The starting design is a nanobody whose CDR loops, helped by a little of its framework, sit against a bacterial TfoX N-terminal domain-containing protein. Every structure and every effect on binding described here is predicted by computation, and none is measured.

Target sequence: MPNIEAVWARIQEHESEEFHQIRGKAFHYGMFGGSIALSTTNQQIAKSDFEKALERVPLRNTVPVQDLRGPSYIYAILMDKRIRQNDW

Starting nanobody: QVQLVESGGGLVQAGGSLRLSCAASGSISNLIQMGWYRQAPGKQRELVAAIDRHGFIIYADSVKGRFTISRDNAKNTVYLQMNSLKPGDTAVYYCNLKKKERGKPVDYWGQGTQVTVSS

Co-folded model of the target and the binder:
Amino acid sequence: MPNIEAVWARIQEHESEEFHQIRGKAFHYGMFGGSIALSTTNQQIAKSDFEKALERVPLRNTVPVQDLRGPSYIYAILMDKRIRQNDW
Amino acid sequence: QVQLVESGGGLVQAGGSLRLSCAASGSISNLIQMGWYRQAPGKQRELVAAIDRHGFIIYADSVKGRFTISRDNAKNTVYLQMNSLKPGDTAVYYCNLKKKERGKPVDYWGQGTQVTVSS
Repeated sequence: MPNIEAVWARIQEHESEEFHQIRGKAFHYGMFGGSIALSTTNQQIAKSDFEKALERVPLRNTVPVQDLRGPSYIYAILMDKRIRQNDW
Repeated sequence: QVQLVESGGGLVQAGGSLRLSCAASGSISNLIQMGWYRQAPGKQRELVAAIDRHGFIIYADSVKGRFTISRDNAKNTVYLQMNSLKPGDTAVYYCNLKKKERGKPVDYWGQGTQVTVSS
């Protein structure tokens, strides 16, 4: 199980690439300090939110991360093959 | 290799305006974004504004509504229009270009231009 630093590096590697929410809505993100900024909302998601979500992978849906900021985006990113890389 | 040439910095009174320019040359394939960062003495370098290859724009909260980033794709140039300047905007401003090289993001930086806002 990779740590948050390794996973964050994967997230950085794929900024500006297209991702899809669980129902198919497309988005991309850009890196913004210790967070990501999302193309489809004014929300930002912190590295620490991803760290908390990483403790709960693999995710079947967005429910396990509903207490975090941007759960549909966290799900979409962490469960994408480019990010999970078969590690969860 | 990418070269970034910045211009437009200087001394200005509070409430005034400045326009920064940054022209990029060299190998600019696989662009991710261009933008502006700033660093005040004793502080970490922080993002001010960025515009990505899709036209998505990010601003720091401290500059929203006062600064405007724009890009001329034909000239590979980004601009930062800085209005309603405050003494807290005093910093060295750095142009940044981020692109992919061999599948990894790589940052290029300008030399920086001083912006000083007097009260």

Numbering runs sequentially along each chain and follows no antibody scheme. The nanobody's CDR3 faces acidic target residues: K98 pairs with E15, K100 with E17 and K104 with E13, against which P105 also rests. In CDR1, I32 lies against the target's E15. In CDR2, D52 hydrogen-bonds to the target's H28, and R53 and H54 to its S16. The binder's F56, I58 and framework L47 cover a patch formed by the target's H28, F32, A37, L38 and S39. Each variant is made from the best design so far, the incumbent, and compared with it.

## Variant 1: D52I and F56Y

Q: D52I with F56Y, both in CDR2, would impair recognition of the target. True?

A: True, predicted recognition is severely impaired. In the incumbent, D52 hydrogen-bonds to the target's H28, and F56 lies across H28, A37, L38 and S39. Isoleucine cannot make that bond, and tyrosine brings a hydroxyl to a largely nonpolar contact. The variant has no reliable placement on the target, and either mutation could be responsible.

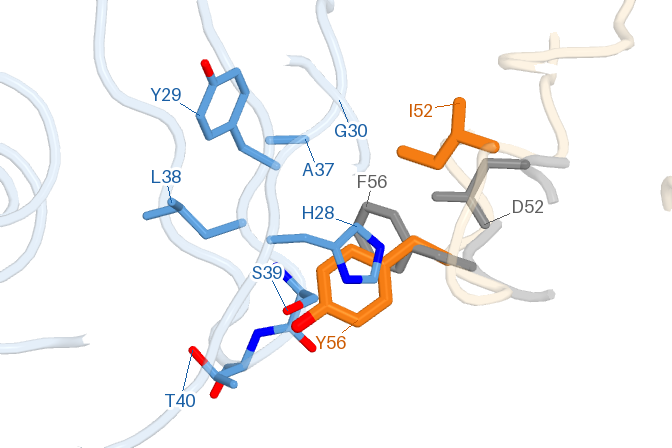
F56Y and D52I laid onto the incumbent's pose near target H28, A37, L38 and S39, with old side chains gray, new ones orange and target residues blue. These views use one predicted model apiece and draw its polar contacts as dashes; only those that persist from model to model count as bonds in the text.

## Variant 2: H54T and K98Y

Q: Can H54T in CDR2 with K98Y in CDR3 be regarded as beneficial for engaging the target?

A: No, the pair is predicted to be highly detrimental. H54 bonds to the backbone of the target's S16 and rests against S16 and H28, while K98 forms a salt bridge with E15. Threonine has less reach than histidine, and tyrosine has no positive charge. Both losses may matter, but the new pose is too uncertain to tell.

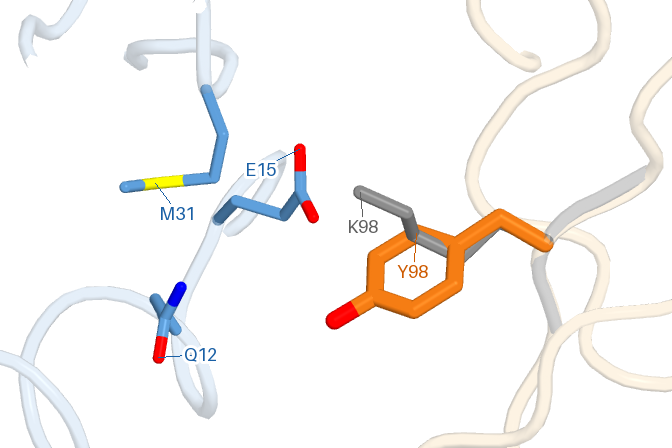
K98Y laid onto the incumbent's pose, with target Q12, E15 and M31.

## Variant 3: K100I

Q: Does K100I, in CDR3, make this nanobody a better binder?

A: No, the prediction is a far worse one. K100 bonds to the backbone of the target's E13 and forms a salt bridge with E17. An isoleucine side chain can do neither, and the model no longer places the binder with confidence. This lone change suggests that the lysine's charged tip helps anchor the loop.

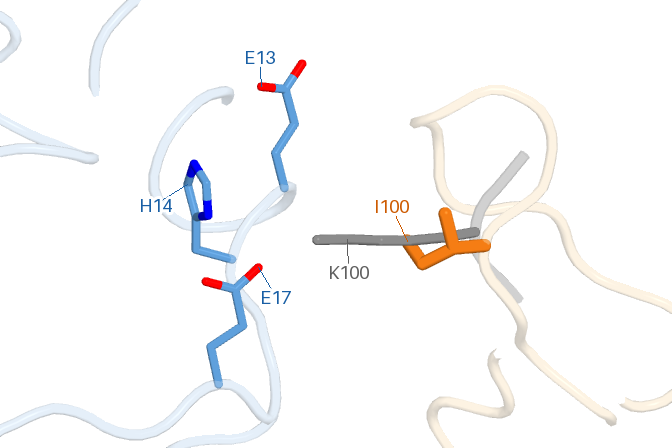
K100I with target E13, H14 and E17.

## Variant 4: M34R and K104L

Q: Claim: the variant with M34R in CDR1 and K104L in CDR3 binds better than the incumbent. Agree or disagree?

A: Disagree; it is expected to bind worse. M34 has no lasting contact with the target, whereas K104 pairs with the target's E13. Leucine gives up that charge pairing, and arginine might disturb the nanobody's own packing. With both changed and no dependable pose, we cannot assign the cost.

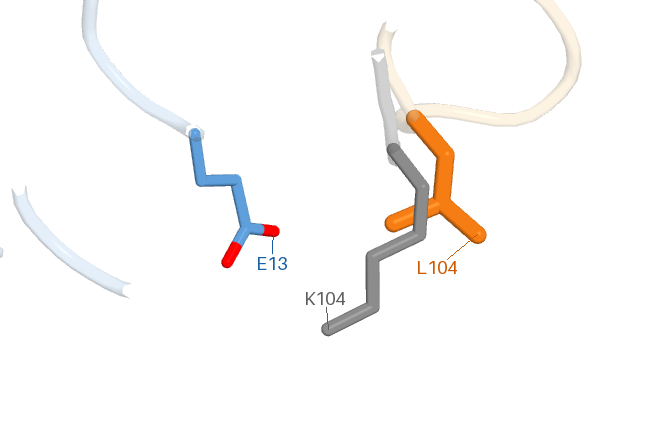
K104L beside target E13.

## Variant 5: H54Q and K100Y

Q: H54Q in CDR2 with K100Y in CDR3 would impair recognition of the target. True?

A: True, and the predicted loss is large. Glutamine can hydrogen-bond, but lacks the ring that H54 sets against the target's S16 and H28. Tyrosine cannot replace K100's salt bridge to the target's E17. No convincing pose emerges. Losing the lysine could be enough, as K100I suggests, so we learn little about glutamine here.

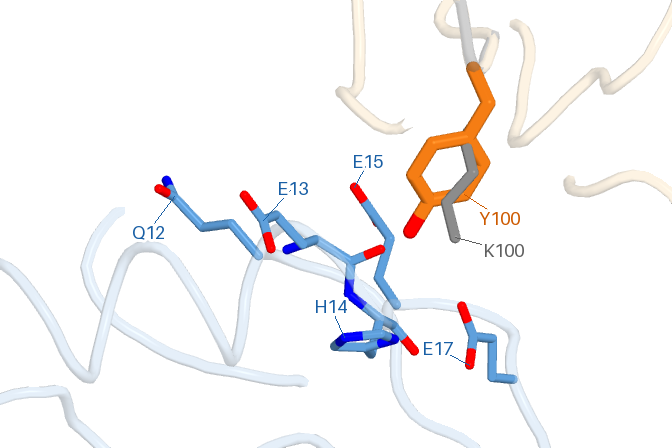
K100Y laid onto the incumbent's pose among target E13, H14, E15 and E17.

## Variant 6: K104E

Q: Can K104E, in CDR3, be regarded as beneficial for engaging the target?

A: No, it is computed to be detrimental. The lysine's salt bridge with the target's E13 gives way to a glutamate close to that same acid. Repulsion is the likely cost. Notice that reversing a charge does not tell us what simply removing it would do.

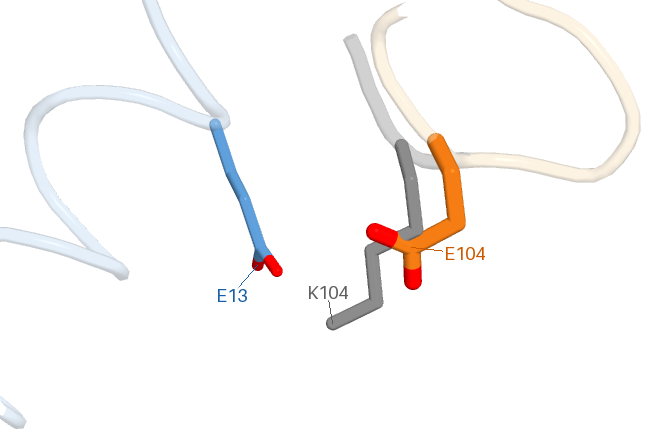
K104E next to target E13.

## Variant 7: D52S

Q: Does D52S, in CDR2, make for a better binder?

A: No, a much worse one by prediction. Serine is small and polar, but it is shorter than aspartate and uncharged. The incumbent's bond from D52 to the target's H28 may need the carboxylate, since without it the binder finds no clear resting place.

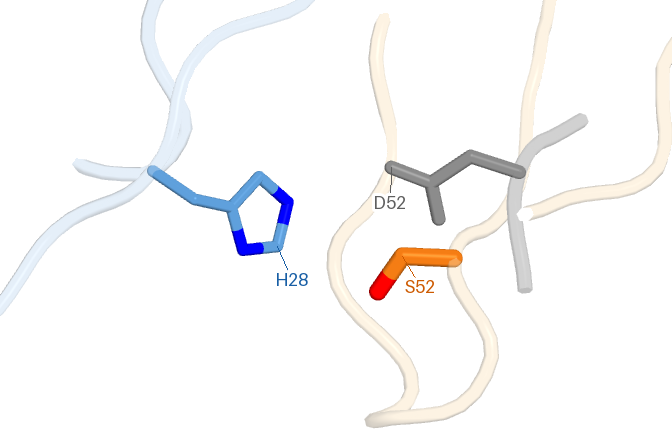
D52S with target H28.

## Variant 8: D52L and K100N

Q: Claim: the variant with D52L in CDR2 and K100N in CDR3 outbinds the incumbent. Agree or disagree?

A: Disagree; modelled binding is far worse. Leucine resembles aspartate in shape but cannot bond to the target's H28. Asparagine has neither K100's length nor its charge for the target's E17. The pose is unreliable, and since both positions have suffered from single changes, either could explain it.

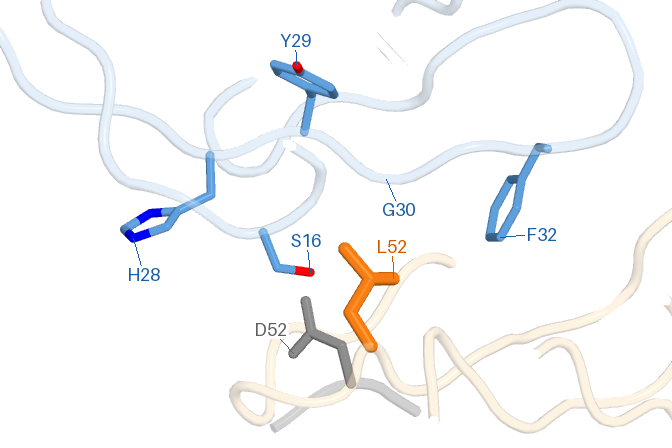
D52L near target S16, H28, G30 and F32.

## Variant 9: I32M and R53S

Q: I32M in CDR1 with R53S in CDR2 would impair recognition of the target. True?

A: True, recognition is predicted to weaken. The binder's I32 rests on the target's E15, and R53 bonds to the target's S16, including its backbone. Methionine is more flexible than isoleucine, and serine much shorter than arginine. The variant's placement is uncertain, and neither mutation can be singled out.

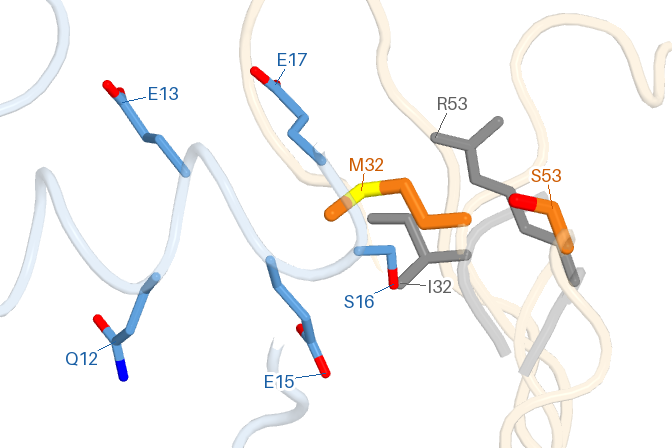
I32M and R53S with target E13, E15, S16 and E17.

## Variant 10: D52E

Q: Can D52E, in CDR2, be regarded as beneficial for engaging the target?

A: No, the prediction is that it does harm, though less than serine. Glutamate keeps the charge and adds one methylene, yet yields no trustworthy pose. The bond to the target's H28 seems to depend on where the carboxylate sits as well as on its presence.

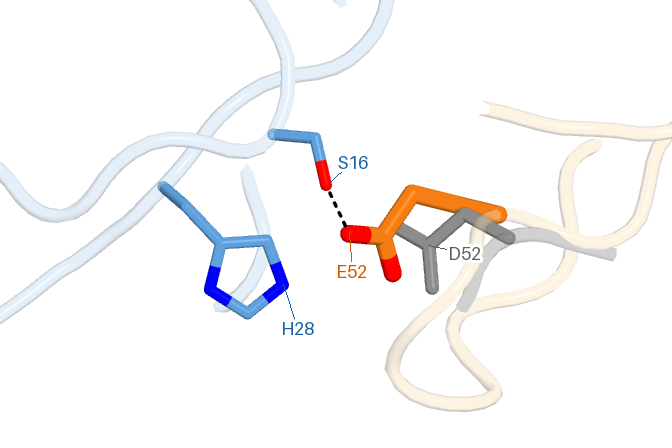
D52E with target S16 and H28.

## Variant 11: D52T

Q: Does D52T, in CDR2, give us a better binder?

A: No, it is expected to give a far worse one. Threonine offers a hydroxyl on a branched side chain, and again the model cannot settle the complex. As with serine, a neutral polar group appears to be a poor substitute for the acid facing the target's H28.

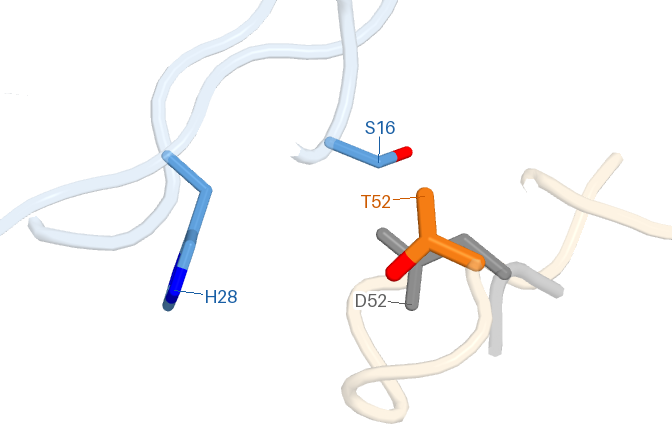
D52T with target S16 and H28.

## Variant 12: Y59L

Q: Claim: the variant with Y59L, at the end of CDR2, binds better than the incumbent. Agree or disagree?

A: Agree, it is predicted to bind better, and it becomes the incumbent. Tyrosine only grazes the target's F32, and leucine does the same, so the contacts do not explain the gain. An indirect effect on neighbouring I58 is conceivable. Y59L is carried forward.

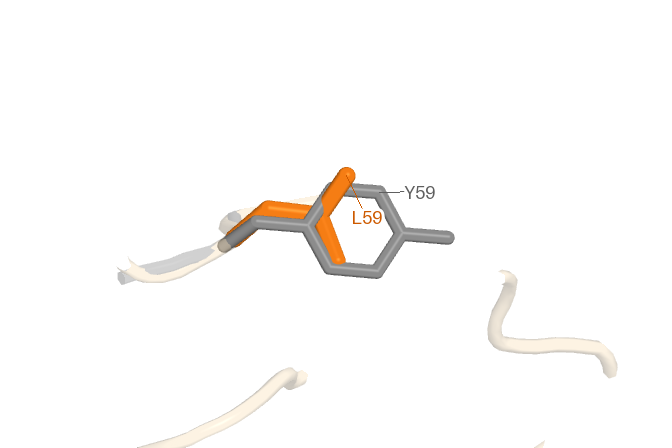
Y59L, with no target residue near enough to be drawn.

## Variant 13: R53I

Q: R53I, in CDR2, would impair recognition of the target. True?

A: Not true; predicted recognition stays about level. In the new incumbent, R53 only brushes the target's S16, despite its hydrogen bonding in the starting model. Isoleucine makes no persistent contact, so there is apparently little to lose or gain. The incumbent stays.

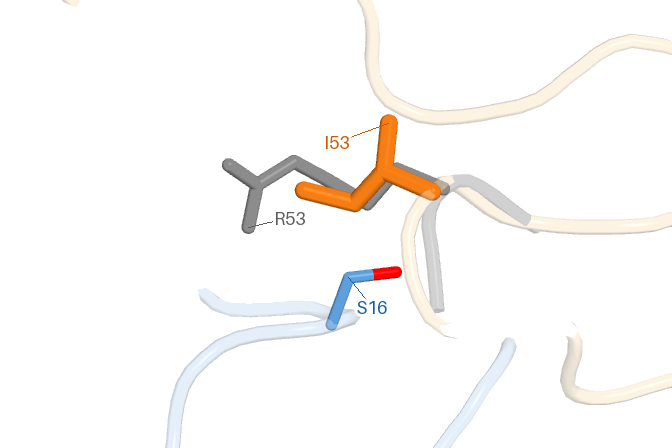
R53I beside target S16.

## Variant 14: D52S

Q: With Y59L in place, can D52S be regarded as beneficial for engaging the target?

A: No, it is again strongly detrimental in the prediction. D52 still bonds to the target's H28 in this incumbent, and serine again leaves the pose in doubt. Whatever Y59L contributes, it does not appear to make the aspartate dispensable.

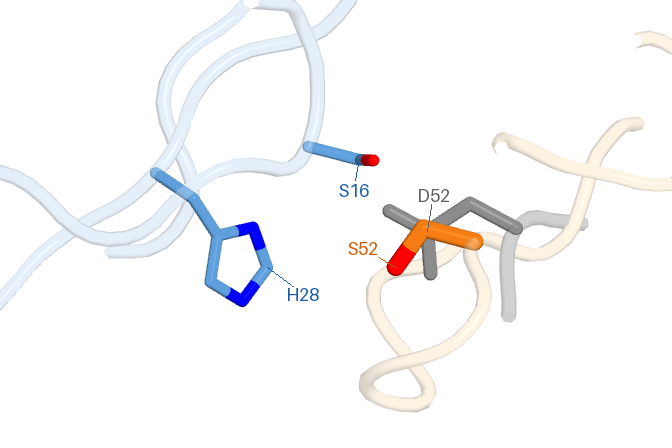
D52S with target S16 and H28.

## Variant 15: Q33R and R53V

Q: Does Q33R in CDR1 with R53V in CDR2 make this a better binder?

A: Yes, a far better one by prediction, and both mutations enter the new incumbent. Q33 hardly reaches the target's E15. R33 lies against it, forms a salt bridge with it and hydrogen-bonds to the backbone of the target's M31. Arginine suits such a spot, with a long stem for packing and a charged head that can bond in several directions.

V53 gives up the arginine's faint touch on the target's S16, while D52 gains a hydrogen bond to that serine. The new contacts and the neutral R53I result point toward R33, but neither mutation is tested alone, and valine may help D52 settle.

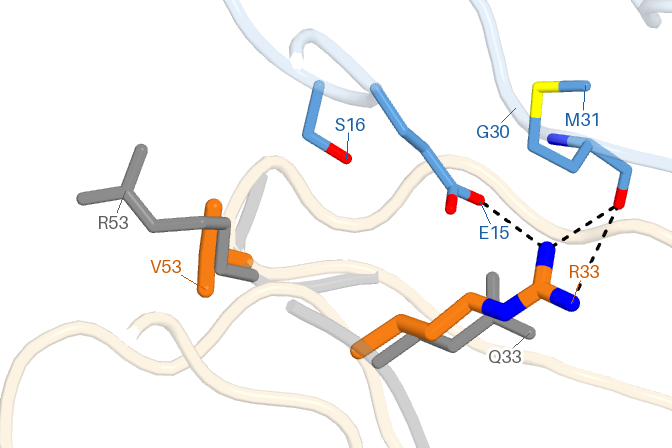
Q33R and R53V with target E15, S16, G30 and M31.

## Variant 16: I58A

Q: Claim: the variant with I58A, in CDR2, binds better than the incumbent. Agree or disagree?

A: Disagree; it is computed to bind much worse. I58 covers the target's G30, F32 and A37, while alanine reaches only F32. Elsewhere, D52 loses its bond to the target's S16, and K104 its salt bridge with E13. Isoleucine's bulk probably both buries this hydrophobic patch and keeps the wider interface seated.

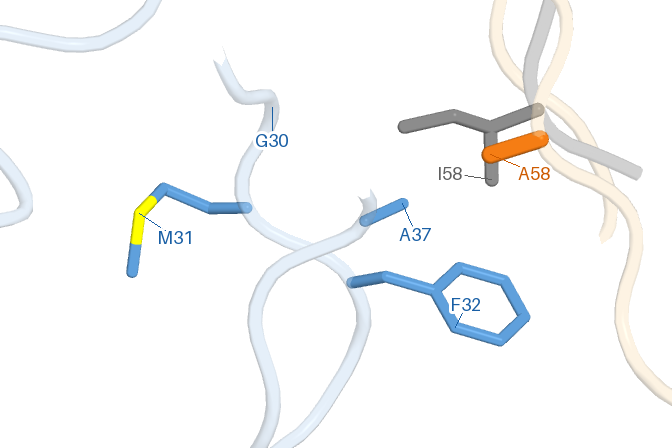
I58A against target G30, M31, F32 and A37.

## Variant 17: K104L

Q: K104L on its own, in CDR3, would impair recognition of the target. True?

A: Not true; modelled recognition is about unchanged, and the incumbent stays. Leucine trades the salt bridge with the target's E13 for packing against that residue. The position seems to tolerate losing its charge, although reversing it was costly. This casts suspicion on M34R in variant 4, but the background has changed since then.

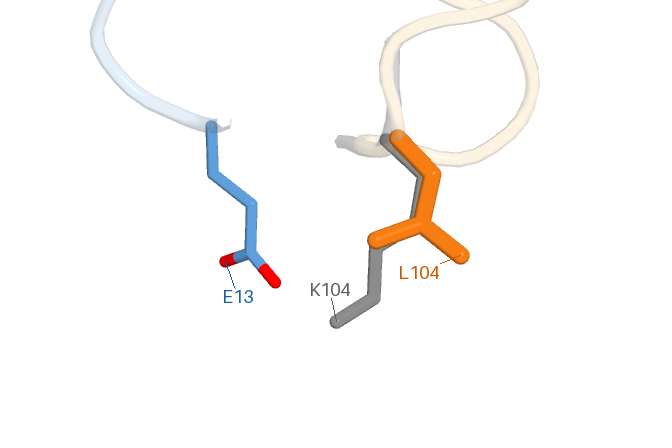
K104L beside target E13.

## What the target wants

The best design is variant 15, carrying Q33R, R53V and Y59L. It is predicted to bind far better than the starting nanobody, and its interface is modelled with confidence.

Final nanobody: QVQLVESGGGLVQAGGSLRLSCAASGSISNLIRMGWYRQAPGKQRELVAAIDVHGFIILADSVKGRFTISRDNAKNTVYLQMNSLKPGDTAVYYCNLKKKERGKPVDYWGQGTQVTVSS

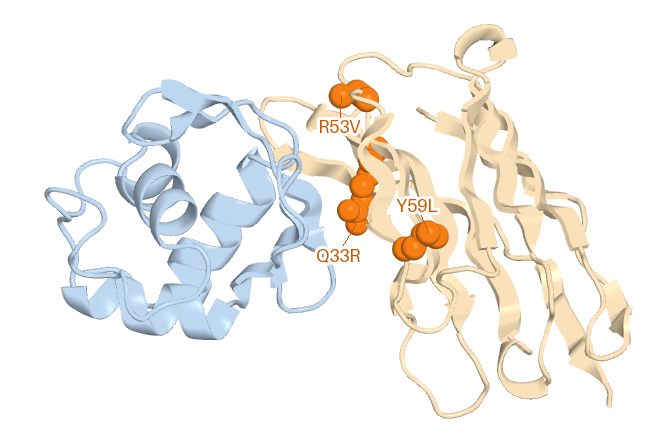
The whole final complex, with the target pale blue, the binder pale orange and the side chains that differ from the start as orange spheres.

The predictions favor positive side chains facing the target's acidic stretch: K100 toward E17 and the E13 backbone, and R33, gained together with V53, toward E15 and the M31 backbone. The binder's K98 also pairs with E15, though its share is never isolated.

In CDR2, they favor aspartate specifically at 52, facing the target's H28 and S16, and a bulky hydrophobic side chain at 58 over the target's G30, F32 and A37. The binder's I32, H54 and F56 are sensible to keep, although the evidence comes only from paired mutations. Leucine is preferred to tyrosine at 59, for reasons the contacts leave open.

There is room to vary binder position 53, where the better designs accept isoleucine or valine, and 104, which accepts leucine. The predictions argue against replacing D52 even with glutamate, removing the charge at 100, shrinking I58, or placing an acid at 104 beside the target's E13.